# Substitutions in a minibinder against a Myxococcales Hsp90 ATPase activator homologue

Target sequence: MAHDSIARPPMKHETLVFERRFRSSPRAVFAAYADVEARARWSAPSDATAVVYSVSDFRVDGVDRFRCGDKTNLQFEGTVRYADIVENERIVYSEVISTTDMKLSVSLVTWEIVPDQTGSRLVVTDQIASFVGDDMIAGSRVGMNAALDNLVALLERAPVPERDVTLR

Starting binder sequence: GLSEELKKAFRELMKDMDEFLKQGPSKEDAEIVKSIQEALREAFADEDPELLMYWIYMFKVLLFVMKRRQ

Computed backbone of the complex, before any changes:
Amino acid sequence: MAHDSIARPPMKHETLVFERRFRSSPRAVFAAYADVEARARWSAPSDATAVVYSVSDFRVDGVDRFRCGDKTNLQFEGTVRYADIVENERIVYSEVISTTDMKLSVSLVTWEIVPDQTGSRLVVTDQIASFVGDDMIAGSRVGMNAALDNLVALLERAPVPERDVTLR
Amino acid sequence: GLSEELKKAFRELMKDMDEFLKQGPSKEDAEIVKSIQEALREAFADEDPELLMYWIYMFKVLLFVMKRRQ
């Protein structure tokens, strides 16, 4: 048997938790996820990256398929399966990230969107299992933080509804 | 600015990629490695620590996968 000189890292598991606050409503936060074109833009960690969907089916038991990575060479693939969707409140899905050669990680991801004063609070929980050690988990943490920062920036550009100032 | 720790991680990954290229990988794999080296150099030159950190982690993973093909 030919020897594989590269050691196979053990499975690693972690729960990552992210929180963001928005001036936008829960509906606006939810819609920014539901819209695949918006999601492709904000989920890319920077303008040097791209997320390109070949399939998007945002419904319970629906599947998304995408490629992502460096804009000039999209080396990673993603498959999302939606387990639960409650409009404006919750999105739960599994996510597999792979290369053409192997799976890198499997996650259960939960979005919880709640009203917060006149805006929203979002909690994203990623229960991740990595097949390739801690670097995959660390990369996923950095990537999600960047994506969520982009989402905040996207929604901060939208006008916040003014209080009714016509009552004079 | 970039921290010394992040600069060290960048230089180590670049060195690992250079060693991989010396091992004579396929033309396709060599082009992939050269492309991600350019992405790393751009993030380093732009002094973008978040993007550089993201690339370092994700490209270490990618290089690991590619080495298994050798």
């Amino acid at each position: 048997m030919a020897h594989d000189s590269i050691a196979r890292p053990p499975m690693k598991h972690e729960t990552l938790v992210f929180e963001r606050r928005f001036r936008s409503s829960p509906r606006a936060v939810f819609a920014a996820y539901a819209d695949v074109e918006a999601r492709a833009r904000w989920s890319a960690p920077s303008d040097a990256t791209a997320v390109v969907y070949s399939v998007s089916d945002f419904r319970v038991d629906g599947v998304d398929r995408f490629r992502c990575g460096d804009k000039t060479n999209l080396q990673f693939e993603g498959t999302v399966r939606y387990a639960d969707i409650v409009e404006n409140e919750r999105i739960v899905y599994s996510e597999v990230i792979s290369t053409t050669d192997m799976k890198l990680s499997v996650s259960l991801v939960t979005w919880e969107i709640v009203p917060d004063q006149t805006g929203s609070r979002l909690v994203v929980t990623d229960q991740i299992a990595s097949f390739v050690g801690d670097d995959m988990i660390a990369g996923s943490r950095v990537g999600m933080n960047a994506a969520l920062d982009n989402l905040v920036a996207l929604l901060e550009r939208a006008p916040v509804p003014e209080r009714d100032v016509t009552l004079r | 600015g970039l921290s010394e720790e992040l600069k060290k991680a960048f230089r180590e990954l670049m060195k690992d990629m250079d060693e991989f290229l010396k091992q004579g990988p396929s033309k396709e794999d060599a082009e992939i490695v050269k492309s991600i080296q350019e992405a790393l150099r751009e993030a380093f030159a732009d002094e973008d620590p978040e993007l550089l950190m993201y690339w370092i982690y994700m490209f270490k993973v990618l290089l690991f996968v590619m080495k298994r093909r050798q």

The target is an Activator of Hsp90 ATPase homologue 1/2-like C-terminal domain-containing protein from unclassified Myxococcales. The site comprises a target helix running through Asp135 to Ala146, strand residues including Gln75, Phe76 and Leu104, and surrounding loops. The 70-residue binder meets it mainly with helix 3, which holds every position discussed from 50 onward; those in the thirties lie on helix 2.

All structures and effects on binding are computer predictions, not measurements. Each round modifies the incumbent, the best design so far, and is compared with it.

## Ser35 to Asp, Glu50 to Gly

Binder Ser35 hydrogen-bonds to target Thr72, while Glu50 rests against target Ala146, near the like charge of Asp149. When both substitutions are introduced, the predicted complex is about as tight, and the starting design stays. Asp35 only grazes target Asn73, and Gly50 target Val142. Relief of repulsion may offset the lost contacts.

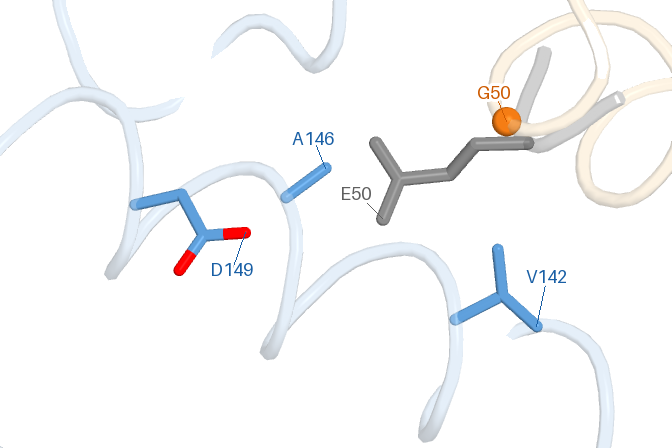
Glu50 to Gly near target Val142, Ala146 and Asp149, with the old side chain gray, the new residue orange and target residues blue. These views use one predicted model apiece and draw its polar contacts as dashes; some don't hold up in repeat predictions, and the text doesn't count them.

## Tyr57 to Thr, Lys60 to Asn, Phe64 to Tyr, Arg69 to His

Binder Tyr57 covers target Asp135, Ala138, Gly139 and Val142, and Phe64 meets target Pro9 and Val132. Lys60 and Arg69 form salt bridges with target Asp135 and Asp101, respectively. Carrying these substitutions, the binder is predicted to bind far worse. Both bridges disappear, Thr57 keeps only target Ala138 and Gly139, and Tyr64 only Val132. The losses plausibly add up.

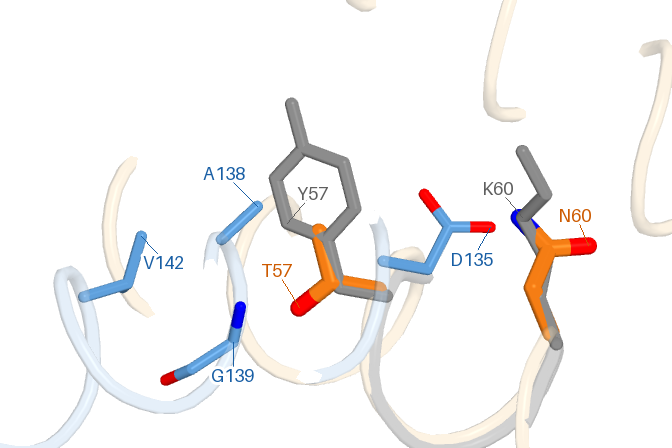
Tyr57 to Thr and Lys60 to Asn beside target Asp135, Ala138, Gly139 and Val142.

## Lys60 to His, Val65 to His

Binder Lys60 pairs with target Asp135, and Val65 sits against target Asp101 and Met102. The computed effect on binding is strongly unfavorable. The variant cannot be placed reliably on the target, so no contacts explain the result.

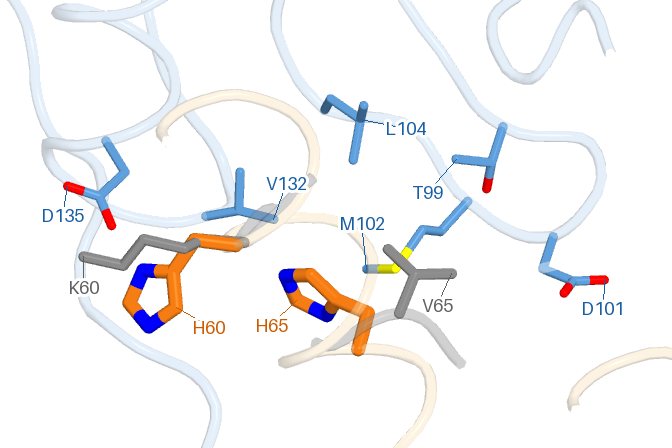
Val65 to His and Lys60 to His near target Asp101, Met102 and Asp135.

## Tyr57 to Asp, Phe64 to Leu

Binder Tyr57 lies along the target helix, and Phe64 against target Pro9 and Val132. This variant is expected to bind much less strongly. Asp57 hydrogen-bonds to the backbone of target Gly139 but brings negative charge close to Asp135, a likely source of repulsion. Leu64 merely brushes target Val132.

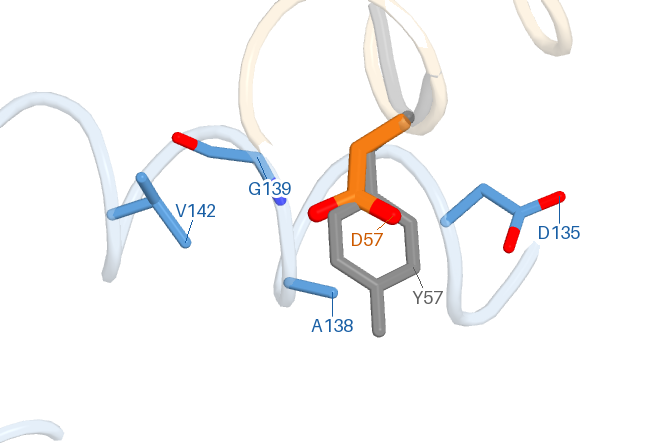
Tyr57 to Asp beside target Asp135, Ala138, Gly139 and Val142.

## Ile32 to Thr, Val33 to Ala, Glu38 to Ala, Lys60 to Arg

Binder Ile32 skims target Asn73 and Gln75, Val33 and Glu38 make no lasting contact, and Lys60 bridges to target Asp135. The modelled interaction gains strength, and the variant becomes the incumbent, carrying all four substitutions forward. Arg60 retains the bridge, the other three make little or no contact, and binder Arg69 loses its packing against target Asp101. Arginine's broad guanidinium group may suit the carboxylate, but the contacts do not explain the gain or single out a substitution.

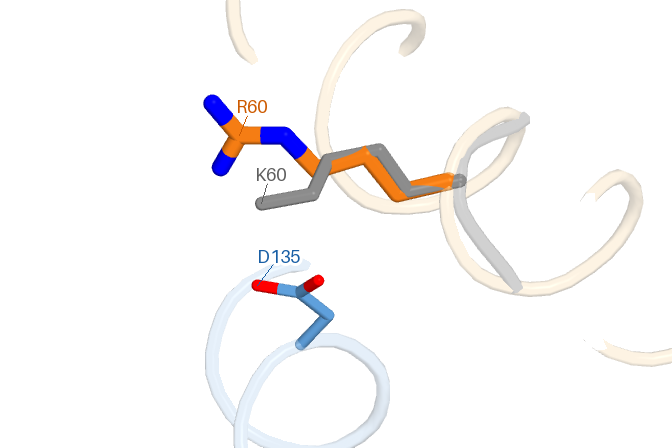
Lys60 to Arg beside target Asp135.

## Tyr54 to Trp, Phe64 to Ile

Binder Tyr54 nestles against target Pro45, Gly139, Val142 and Gly143, while Phe64 now meets target Ile6, Pro9 and Val132. With these substitutions, the predicted complex is weaker. Trp54 reaches target Thr49 but leaves both glycines, and Ile64 keeps just a glancing contact with Val132. Glycines let a ring approach the helix backbone, and the larger indole may fit there less well.

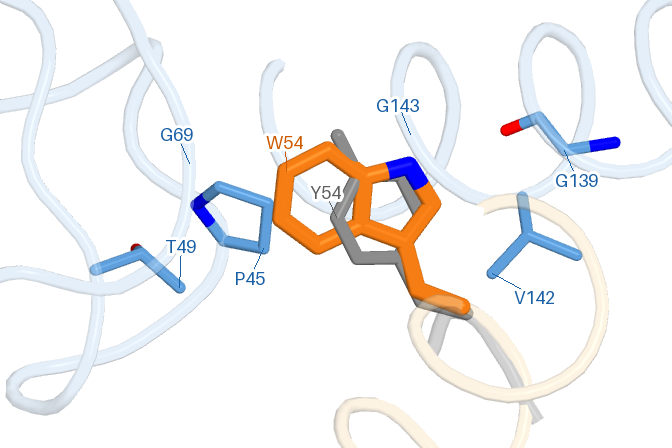
Tyr54 to Trp among target Pro45, Thr49, Gly139, Val142 and Gly143.

## Ala39 to Ser, Val65 to Met

Binder Ala39 lightly touches target Asp70, and Val65 contacts target Met102. Carrying this pair, the binder is predicted to bind worse. Ser39 hydrogen-bonds to target Asp70 and Met65 extends to target Leu104, but binder Phe64 loses target Val132. The longer methionine may disturb its neighbor's fit.

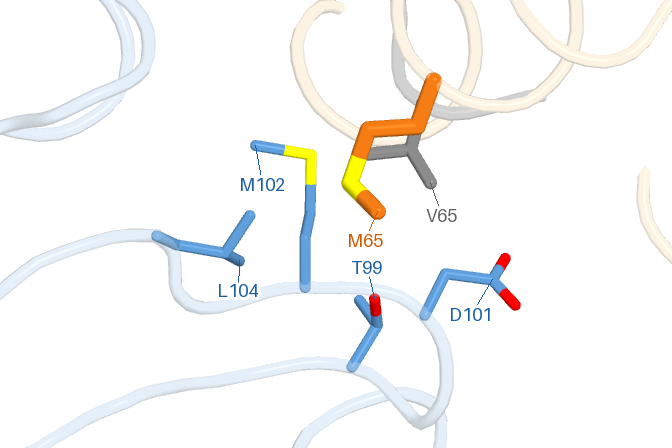
Val65 to Met near target Met102 and Leu104.

## Glu50 to His, Arg60 to Ile

Binder Glu50 adjoins target Ala146 and Asp149, and Arg60 pairs with target Asp135. The computed effect on binding is markedly unfavorable. His50 makes only faint contact with target Val142. Ile60 still meets Asp135, but a hydrocarbon beside a carboxylate offers no charge compensation, which probably contributes.

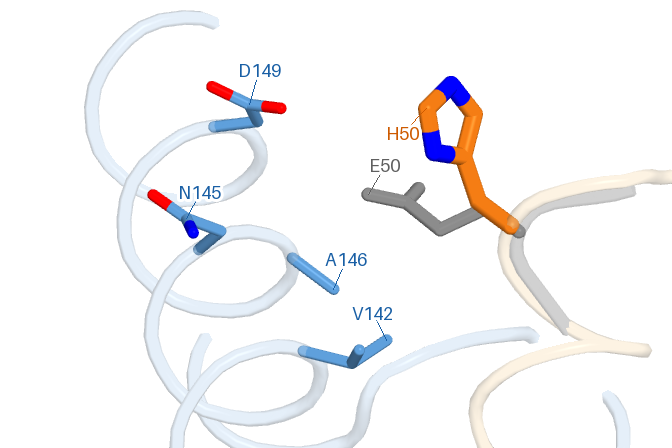
Glu50 to His near target Val142, Ala146 and Asp149.

## Ser35 to Arg, Leu51 to Trp, Val61 to Met, Arg68 to Lys

Binder Ser35 skirts target Asp70, Thr72 and Asn73, and Leu51 meets target Ser46. Val61 sits among target Leu104, Val132, Asp135 and Met136, while Arg68 hydrogen-bonds to the backbone of target Ile6. The variant is expected to bind far less strongly. No dependable binding arrangement emerges. Three side chains grow, so crowding is possible but unconfirmed.

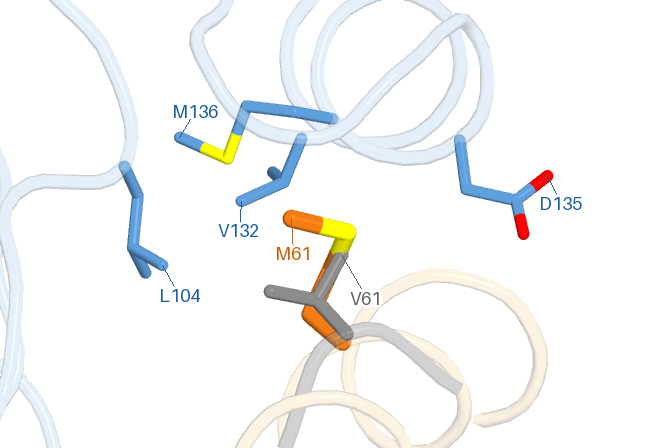
Val61 to Met among target Leu104, Val132, Asp135 and Met136.

## Leu51 to Asn, Lys67 to Trp

Binder Leu51 leans on target Ser46, and Lys67 grazes target Ile6. The modelled interaction loses strength against the incumbent. Asn51 hydrogen-bonds to Ser46 and Trp67 settles against Ile6, while binder Arg60 loses its salt bridge. The new contacts may not repay that loss and the removal of leucine's nonpolar surface.

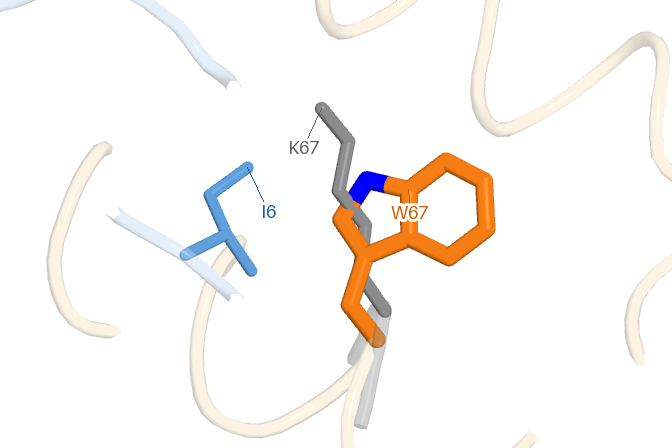
Lys67 to Trp beside target Ile6.

## Glu50 to Leu, Leu62 to Phe

Binder Glu50 contacts target Ala146, and Leu62 contacts target Gln75 and Phe76. When both are replaced, the predicted complex is much weaker. Leu50 keeps Ala146, Phe62 adds target Thr99, and binder Phe59 reaches Gln75, but binder Arg60 loses both packing and charge pairing with target Asp135. The added ring may shift helix 3.

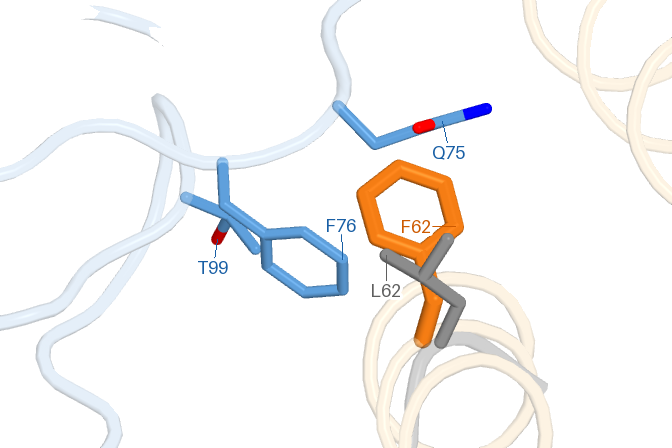
Leu62 to Phe near target Gln75, Phe76 and Thr99.

## Thr32 to Ile, Phe59 to Pro, Leu62 to His, Lys67 to Phe

Binder Thr32 and Lys67 brush target Asn73 and Ile6, respectively. Phe59 has no persistent contact, and Leu62 meets target Gln75 and Phe76. Carrying these substitutions, the binder is predicted to bind far worse. Its placement is too uncertain to assign contacts. Proline, lacking a backbone amide hydrogen, could disrupt helix 3.

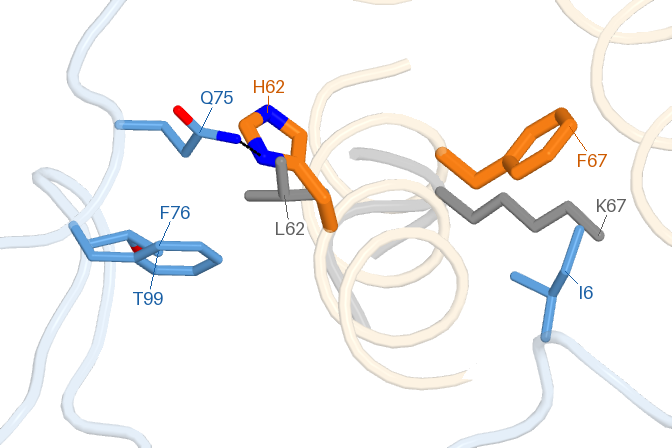
Leu62 to His and Lys67 to Phe near target Ile6, Gln75, Phe76 and Thr99.

## Glu50 to Met, Tyr57 to His

Binder Glu50 lies by target Ala146 and Asp149, and Tyr57 spans target Asp135, Ala138, Gly139 and Val142. The computed effect on binding is favorable, and both substitutions enter the new incumbent. Met50 removes the like charge and contacts target Pro45, Val142 and Ala146. His57 hydrogen-bonds to target Asp135 while keeping Ala138 and Gly139. Binder Arg69 regains packing against target Asp101, although Arg60 loses its salt bridge. Either the nonpolar packing or the hydrogen bond could account for the gain.

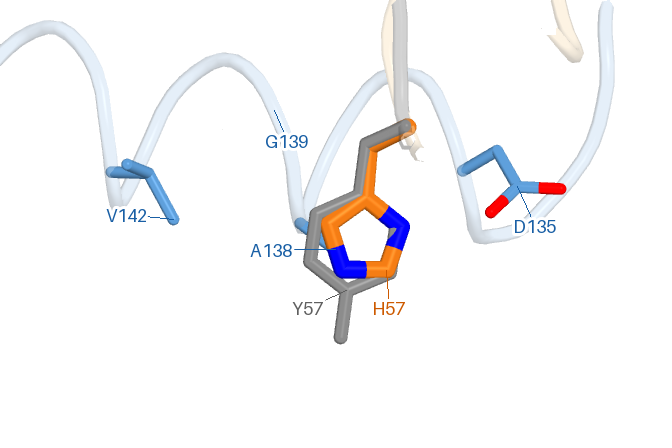
Tyr57 to His beside target Asp135, Ala138, Gly139 and Val142.

## Ala39 to Ser, Arg68 to Ala

Binder Ala39 just reaches target Asp70, and Arg68 lies near the like charge of target Arg8. This variant is expected to bind about as strongly, so the incumbent stays. Ser39 again hydrogen-bonds to Asp70, and Ala68 skims target Met102. Serine's apparent tolerance here suggests that Met65 caused the earlier decline, although the backgrounds differ.

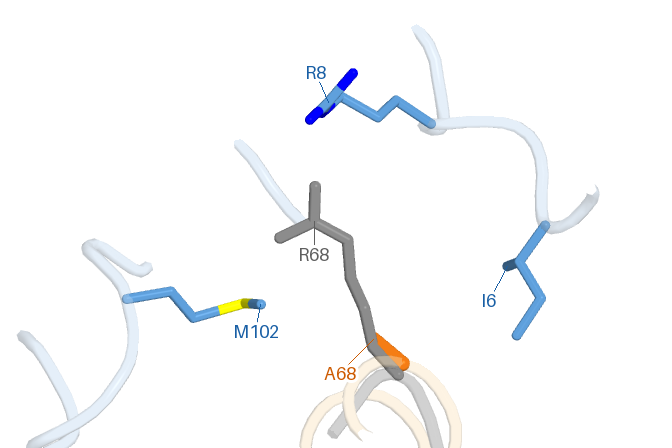
Arg68 to Ala near target Ile6, Arg8 and Met102.

## Met50 to Thr, His57 to Gln, Met58 to Leu, Phe64 to Arg

Binder Met50 covers target Pro45, Val142 and Ala146, and His57 bonds to target Asp135. Met58 meets target Phe76, Met136 and Gly139, and Phe64 meets target Pro9 and Val132. The modelled interaction loses a great deal of strength. Thr50 only grazes Val142, Gln57 lacks the hydrogen bond, Leu58 loses Met136, and binder Tyr54 leaves Gly139. Arg64 bridges to Asp135 and bonds to the Val132 backbone, apparently too little to offset these losses.

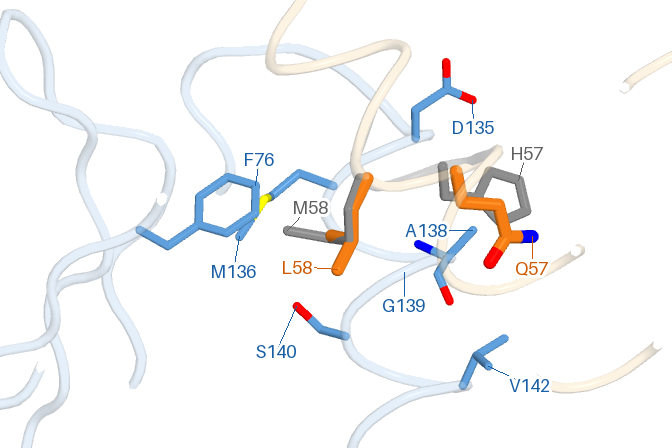
His57 to Gln and Met58 to Leu near target Phe76, Asp135, Met136 and Gly139.

## Thr32 to Ser, Leu62 to Met, Phe64 to Leu, Arg68 to Ile

Binder Thr32 skirts target Asn73 and Gln75, and Leu62 meets target Gln75 and Phe76. Phe64 rests on target Pro9 and Val132, and Arg68 is near target Arg8. With these substitutions, the predicted complex is about as tight, and the incumbent stays. Ser32 makes no steady contact, Met62 adds target Thr99, Leu64 preserves both contacts, and Ile68 lies against target Arg8 and Met102. Leucine can apparently serve at 64, which points toward Asp57 as the main liability in their earlier pairing.

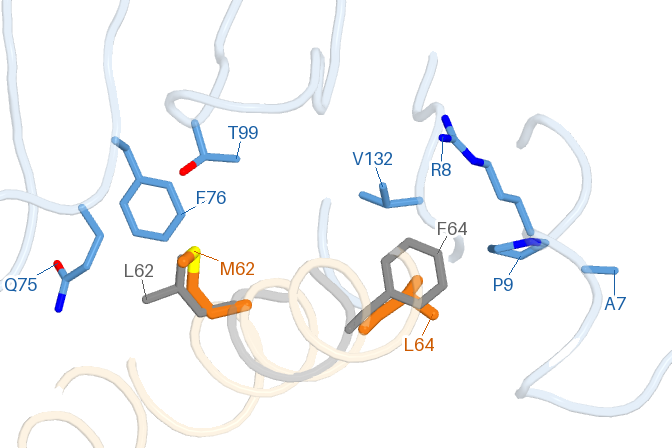
Phe64 to Leu and Leu62 to Met near target Pro9, Gln75, Phe76, Thr99 and Val132.

## The final design

The best design carries Thr32, Ala33, Ala38, Met50, His57 and Arg60. It is predicted to bind better than the starting design, with a confidently modelled interface.

Final binder sequence: GLSEELKKAFRELMKDMDEFLKQGPSKEDAETAKSIQAALREAFADEDPMLLMYWIHMFRVLLFVMKRRQ

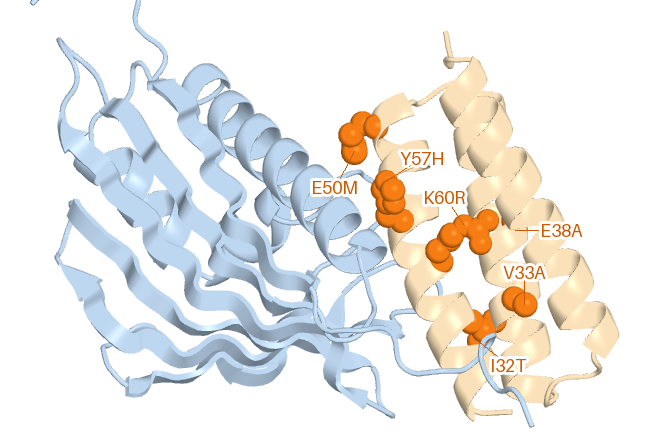
The whole final complex, with the target pale blue, the binder pale orange and the side chains that differ from the start as orange spheres.

## What the predictions favor

The predictions favor a largely nonpolar face on binder helix 3, although no substitution was tested alone. Met50 and Tyr54 cover target Pro45 and Val142, Met58 meets target Phe76 and Met136, and Val61 sits by target Leu104 and Val132. Binder Met53 and Trp55, never varied, meet target Val142 and the loops around Thr49 and Asp70, respectively. Leucine suits binder position 51, leucine or methionine 62, phenylalanine or leucine 64, and compact valine 65.

The target's acids favor hydrogen-bond donors and positive charge: binder His57 and Arg60 at Asp135, and Arg69 at Asp101. Binder position 68 appears permissive, and helix 2 makes little contact.

The predictions argue against an acid at binder position 57, loss of the basic side chain at 60, greater bulk at 54, 61 or 65, an aromatic ring at 62, and proline within helix 3. New contacts often fail to improve predicted binding when existing ones are lost.